# Designing a minibinder for a Fervidibacillus DUF1450 domain-containing protein

Target sequence: MNIFSKRKKRKVYVCTNNLNHFYSDEQLEQLEVFAEHQQIDLEEMDCLGHCEECAAQPYVIINRNFIGAASPKQLLEKVTEFVSQRNASKK

Starting binder: NRLRRRLRRILDEFEDEILRFARIIVNAEEEERKRLTQAFLQRIRRIVQREYGLSDDQARSFMRMVRKEIRRNRERLEEIIRLRKKKKKKNN

The two are predicted to dock like this:
């Protein structure tokens, strides 16, 4: 990678089964576009230690924080709010 | 994580195809990239499900790996192109 590609991306952990169960193909595409725009490195793992929650709702782990929501769209909104806390200008 | 290693090995077999595709889309606008990428991913998905017997969940996991690799290659190419243009202007 070149010198500009050394920018640190925020790591967000996602569960394989969670992605397979709660996301359509279109929503997975939207997740990848979201990650690109937010400088997020999505790391997919088989088990994040939240197996019961993994079956119940879409969720991610950021800085050891569990963030879950009723839908992938709501989850991305919560992730946006989490990473942009000091910027309260939401429309 | 035997499944993840198997999928990684399969991904390596598509390394050249992924790079060639990244070269096709590197200068495309975002909406064109999205459409072309979706078509590429559907083609690859059909191939890997047929040839490797992946379940639908396994194929979806593999397609996420392919998409991430496409982005990685495209970003690398974008930086190379940008640096080459900057160097060429300074030498003129």

All structures and binding effects here are computed predictions, not experimental findings.

## Helices 2 and 3

Q: If built, would the binder mutant Glu30Arg + Arg64Glu + Arg67Leu + Arg74Lys beat the starting design?

A: Probably not; it is predicted to bind worse, with no reliable placement on the target. Originally, binder Arg64 lies against target Leu19 and Leu28, hydrogen-bonds to Asn20 and pairs with Glu44, which a glutamate might repel. Binder Glu30 and Arg74 also hold target His37 and Glu36, so blame is uncertain. The start remains the working design.

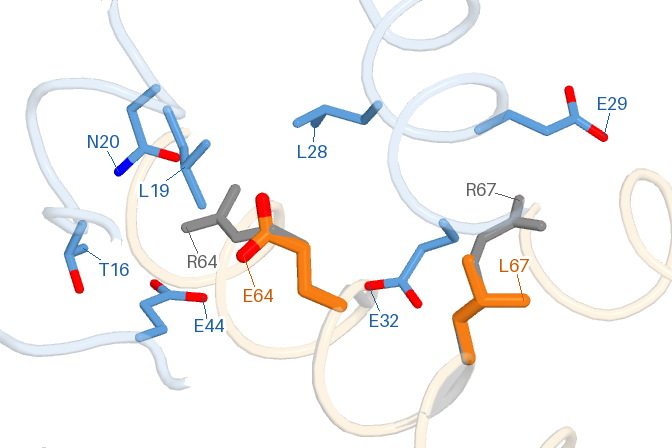
Arg64Glu and Arg67Leu overlaid on the earlier pose near target Leu19, Asn20, Leu28 and Glu44, with old side chains gray, new ones orange and target residues blue. The close-ups each come from a single predicted structure, whose polar contacts are dashed; the description keeps to bonds found in a majority of the models.

Q: True or false: Gln38Arg and the working design bind about equally?

A: False; the mutant is predicted to bind far better. In helix 2, glutamine only grazes target Glu29. The longer, positive arginine rests against it and forms a salt bridge, which likely explains the gain. This becomes the working design.

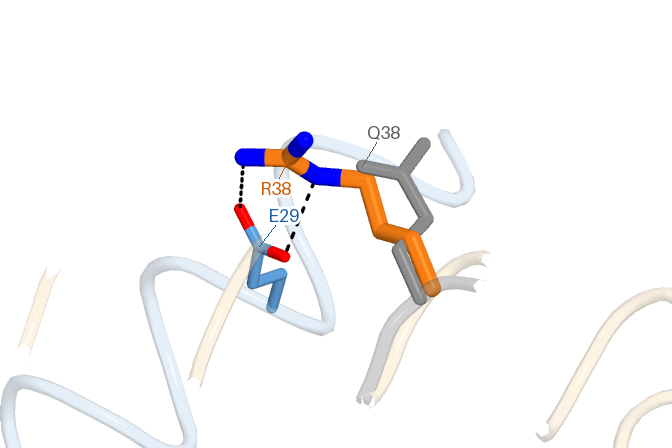
Gln38Arg beside target Glu29.

Q: Would Lys34Arg + Arg71Pro outcompete the working design?

A: No, it would plausibly lose by a wide margin. Binder position 34 keeps target Val33 and trades Glu29 for a hydrogen bond to His37. Pro71 gives up arginine's contacts with target Glu36 and the Ile40 backbone and may distort helix 3, making it the likelier culprit.

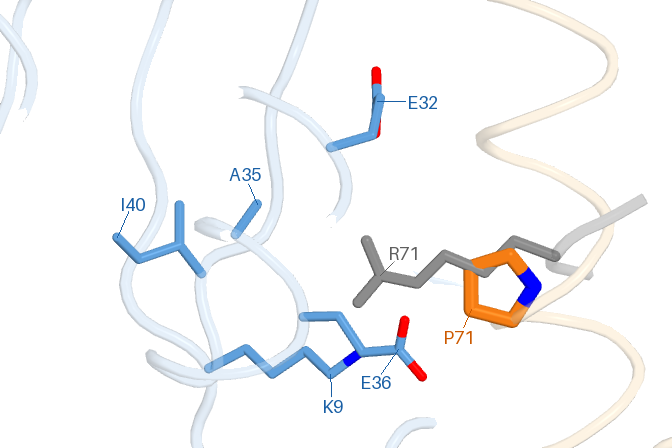
Arg71Pro near target Glu32, Glu36 and Ile40.

Q: How does Glu75Ile stack up against the working design?

A: Behind it in predicted binding. Uncharged isoleucine cannot keep glutamate's salt bridge to target Lys9. Binder Lys68 and Arg71 also lose bonds to the target strand spanning Ile40 to Leu42, suggesting that Glu75 steadies this stretch of helix 3.

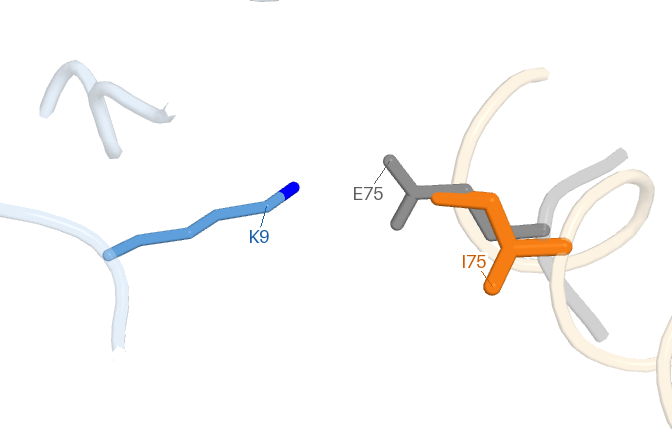
Glu75Ile beside target Lys9.

Q: Would Arg4Phe + Asp57Glu + Arg64Asp + Glu75Leu, once made, beat the working design?

A: Probably not; it is expected to fall far short, and no dependable complex emerges. The changes remove the binder's charged partners for target Asp46, Glu44 and Lys9 and alter its contact with Asn20. Their effects cannot be separated.

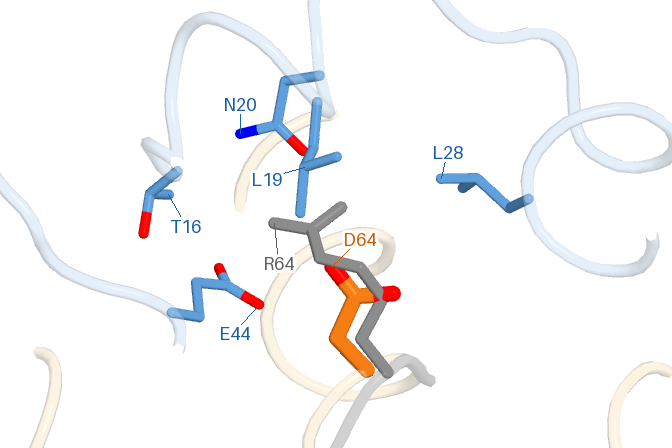
Arg64Asp overlaid on the earlier pose near target Leu19, Asn20, Leu28 and Glu44.

Q: Arg60Tyr binds about as well as the working design: true or false?

A: False; predicted binding is far worse, and the binder's position becomes uncertain. From helix 3, Arg60 pairs with target Asp25 and hydrogen-bonds to the Tyr23 backbone. A neutral, bulky ring presumably cannot replace that flexible, charged side chain.

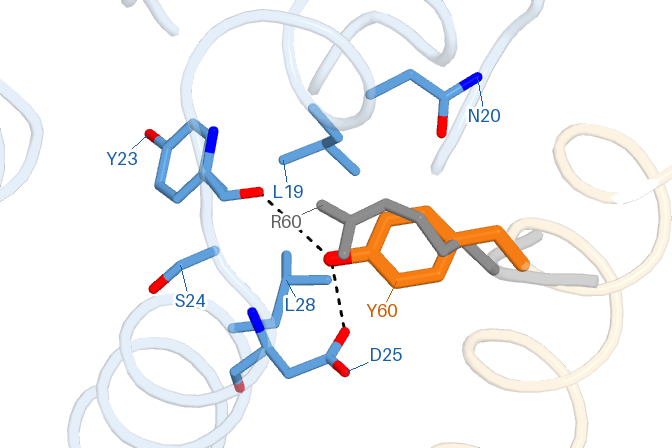
Arg60Tyr near target Tyr23 and Asp25.

Q: Would Arg2Pro + Ser61Gln win the target from the working design?

A: Yes, plausibly it would. Binder position 2 makes no lasting contact either way. In helix 3, Ser61 only skims the target, whereas the longer glutamine settles against target Thr16. That may be the gain, though neither change is tried alone. Both enter the working design.

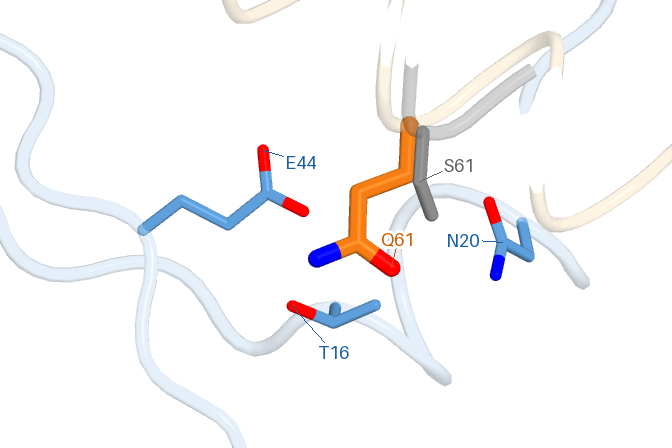
Ser61Gln near target Thr16, Asn20 and Glu44.

Q: Where does Arg71Asp stand against the working design?

A: Far behind, by prediction. Arginine pairs with target Glu32, leans on Glu36 and hydrogen-bonds to the Ile40 backbone. Aspartate loses all this and puts negative charge beside Glu32. These acids apparently suit arginine, despite target Lys9 nearby.

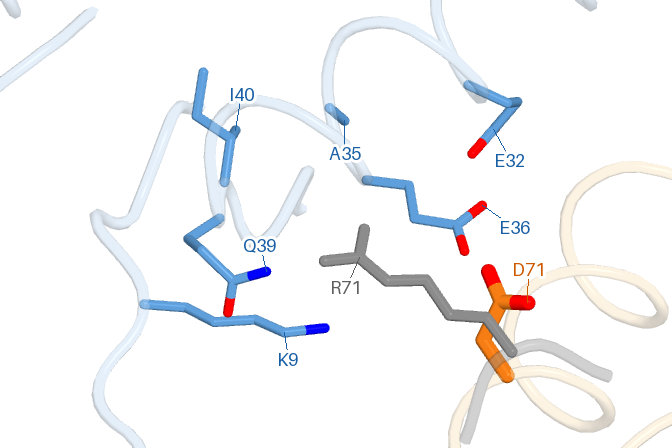
Arg71Asp near target Lys9, Glu32, Glu36 and Ile40.

Q: Assuming Arg60Tyr + Lys68Ala were built, would it beat the working design?

A: Probably not; it is modelled as far weaker, without a trustworthy pose. Alanine removes the lysine that engages target Asp41, Glu43 and the Leu42 backbone. But Arg60Tyr is already very costly alone, so the share owed to Lys68Ala is unknown.

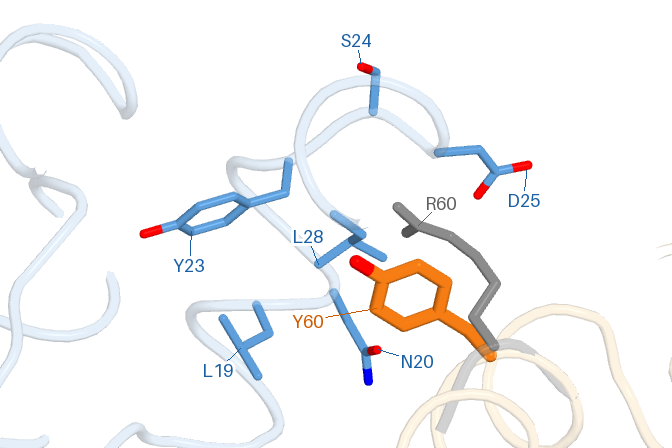
Arg60Tyr overlaid on the earlier pose near target Asn20, Tyr23 and Asp25.

## The interface and its margins

Q: True or false: Lys34Leu + Asp56Asn + Arg76Asp + Arg82Glu is even with the working design?

A: False; it is predicted to bind better. Leu34 keeps lysine's contact with target Val33, a natural hydrophobic partner. Glu82 removes a positive charge near target Arg7, while binder positions 56 and 76 make no regular contact. No single change can claim the credit, and all join the working design.

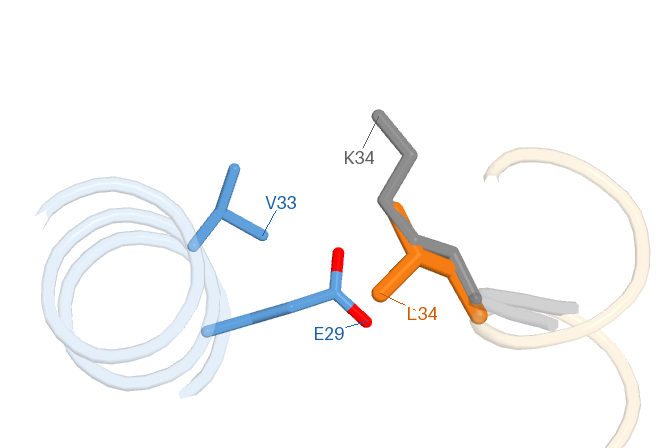
Lys34Leu near target Glu29 and Val33.

Q: Would Arg64Glu + Arg67Gln + Glu75Gln + Glu78Phe outcompete the working design?

A: No, it would plausibly lose heavily; no convincing pose is found. Binder Arg67 had rested on target Glu29, and Glu75 had paired with Lys9. An acid again replaces the partner of target Glu44, a recurring suspect but never an isolated one.

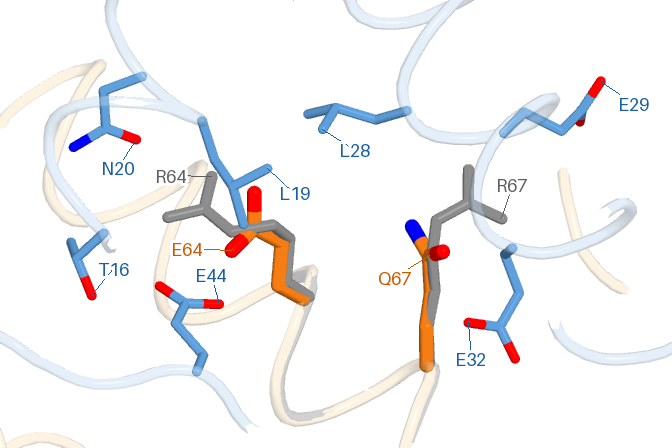
Arg64Glu and Arg67Gln overlaid on the earlier pose near target Leu28, Glu29 and Glu44.

Q: How does Ala28Tyr compare with the working design?

A: Roughly level in predicted binding. Neither side chain keeps contact with the target from this binder loop, so the ring seems to add little. Alanine stays.

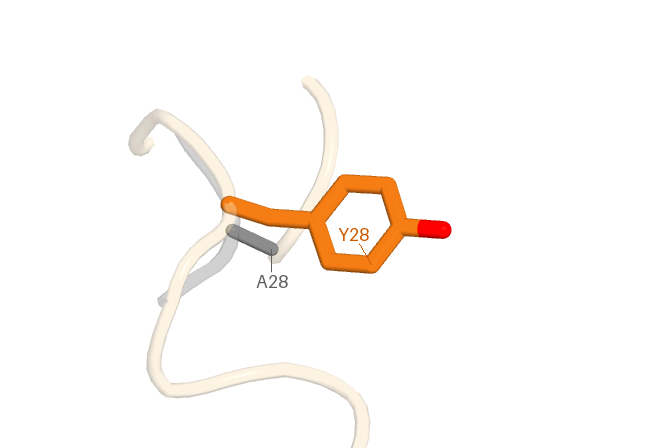
Ala28Tyr, with no target residue close enough to draw.

Q: If built, would Arg67Pro beat the working design?

A: Probably not; predicted binding drops sharply and the pose becomes unreliable. Arg67 rests on target Glu29, but the greater harm may be to the backbone: proline tends to kink a helix, here between binder Arg64 and Lys68.

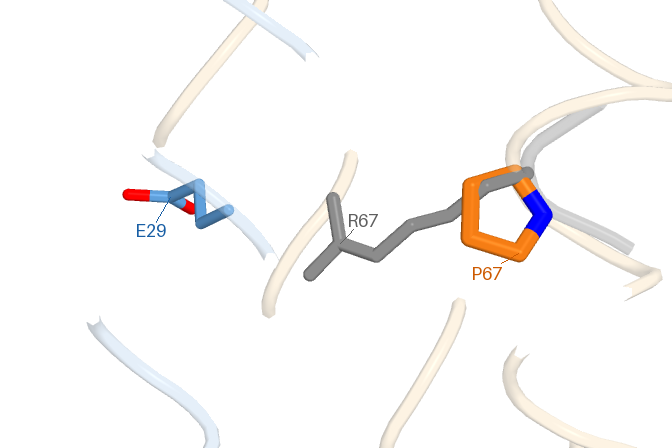
Arg67Pro overlaid on the earlier pose beside target Glu29.

## Charged and hydrophobic patches

Q: Arg60Lys + Glu78Arg matches the working design: true or false?

A: False; it is predicted to bind worse. Lys60 still hydrogen-bonds to the backbone of target Asn20 and Tyr23 but loses the Asp25 salt bridge, hinting that arginine's shape matters alongside its charge. Binder position 78 also loses a faint contact with target Arg7 and may contribute.

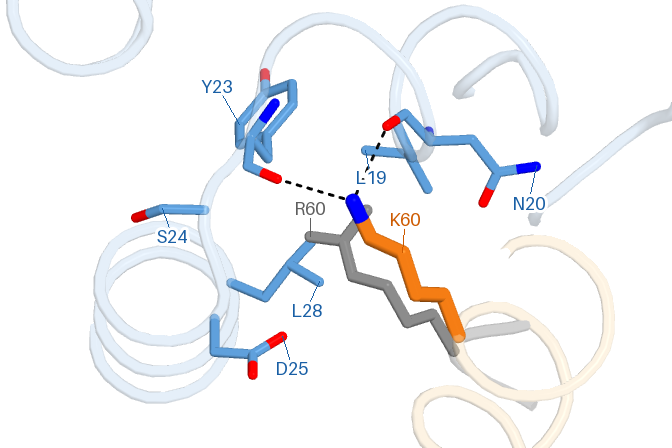
Arg60Lys near target Asn20, Tyr23 and Asp25.

Q: Would Pro2Arg + Leu34Arg + Glu75Leu + Leu83Glu win out over the working design?

A: No, it would plausibly trail far behind. Arg34 still touches target Val33, but Leu75 drops the salt bridge to target Lys9, and Glu83 abandons leucine's hydrophobic contact with target Phe4. Either loss could matter.

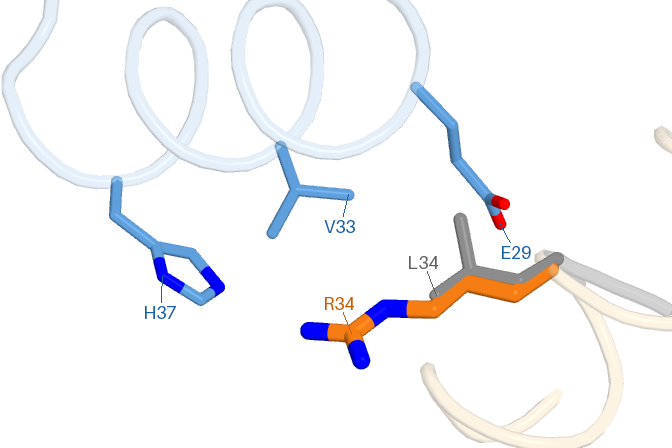
Leu34Arg near target Glu29, Val33 and His37.

Q: How does Arg33Tyr + Arg60Leu measure up to the working design?

A: Far behind it, as modelled. The arginines form salt bridges with target Glu36 and Asp25, respectively, while their neutral replacements only brush those acids. Leu60 also cannot hydrogen-bond through its side chain. Both changes may hurt.

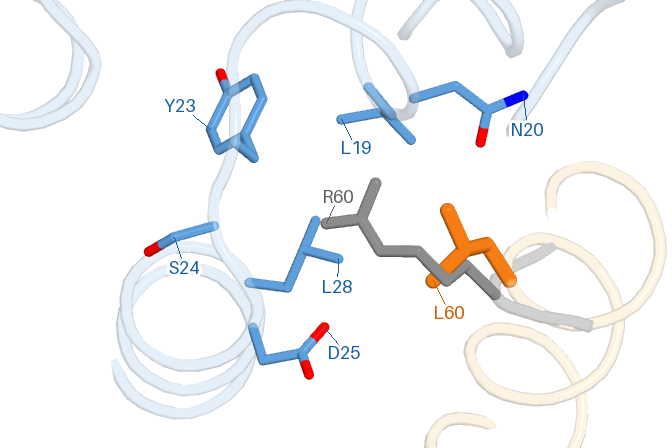
Arg60Leu near target Asn20, Tyr23 and Asp25.

Q: Assuming Arg4Leu + Arg33Phe + Arg38Tyr + Glu75Met were made, would it beat the working design?

A: Probably not; it is expected to bind far worse, with no credible placement. The old residues pair with target Asp46, Glu36, Glu29 and Lys9, respectively. Their largely hydrophobic replacements likely suit this charged surface poorly.

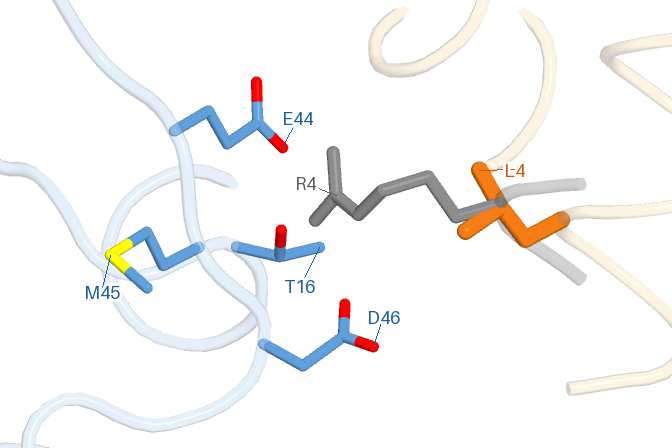
Arg4Leu near target Thr16 and Asp46.

Q: True or false: Leu34Glu and the working design bind about equally?

A: False; the mutant is predicted to bind worse. Glutamate still reaches target Val33 but sits close to target Glu29 and Glu36, which probably repel it. Binder Arg38 also stops resting against Glu29. Leucine stays.

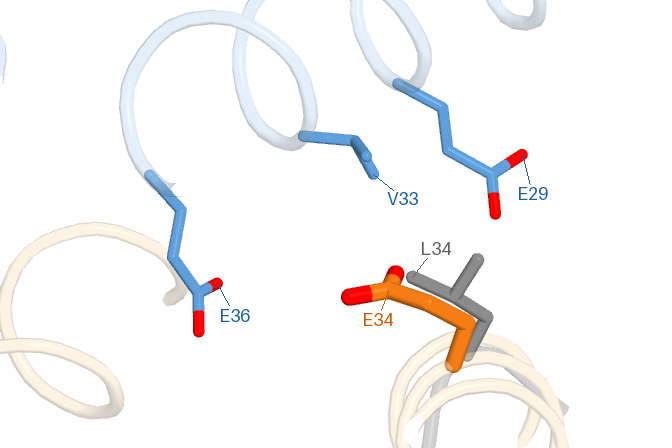
Leu34Glu near target Glu29, Val33 and Glu36.

## What the target wants

The best design, predicted to bind far better than the start, carries Arg2Pro + Lys34Leu + Gln38Arg + Asp56Asn + Ser61Gln + Arg76Asp + Arg82Glu.

Its sequence: NPLRRRLRRILDEFEDEILRFARIIVNAEEEERLRLTRAFLQRIRRIVQREYGLSNDQARQFMRMVRKEIRRNREDLEEIIELRKKKKKKNN

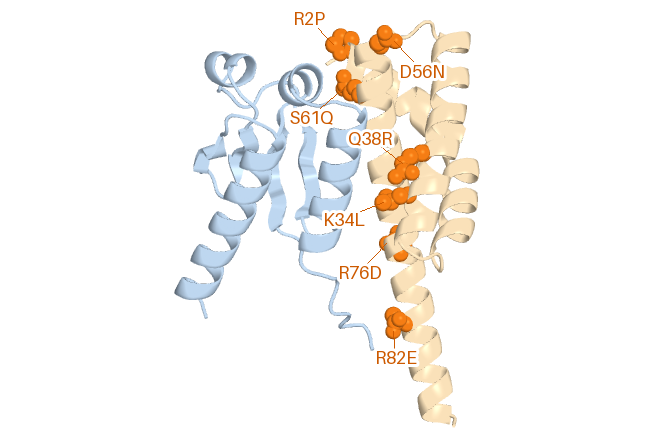
The final complex, with the target pale blue, the binder pale orange and side chains that differ from the start as orange spheres.

The predictions favor long, positive side chains facing the target's acids. Single changes support binder Arg38 at target Glu29, Arg60 at Asp25 and Arg71 at Glu32. Evidence from combined changes also points to binder Arg64 at target Glu44, and less firmly to Arg4 at Asp46, Arg33 at Glu36 and Lys68 at Asp41.

Target Lys9 calls for the opposite charge, supplied by binder Glu75. Uncharged contacts appear to help locally: binder Leu34 on target Val33, Leu83 on Phe4 and Gln61 on Thr16.

The predictions argue against acids at binder positions 34, 71 and probably 64, against trading salt bridges for hydrophobic side chains, and against proline in the binding stretch of helix 3.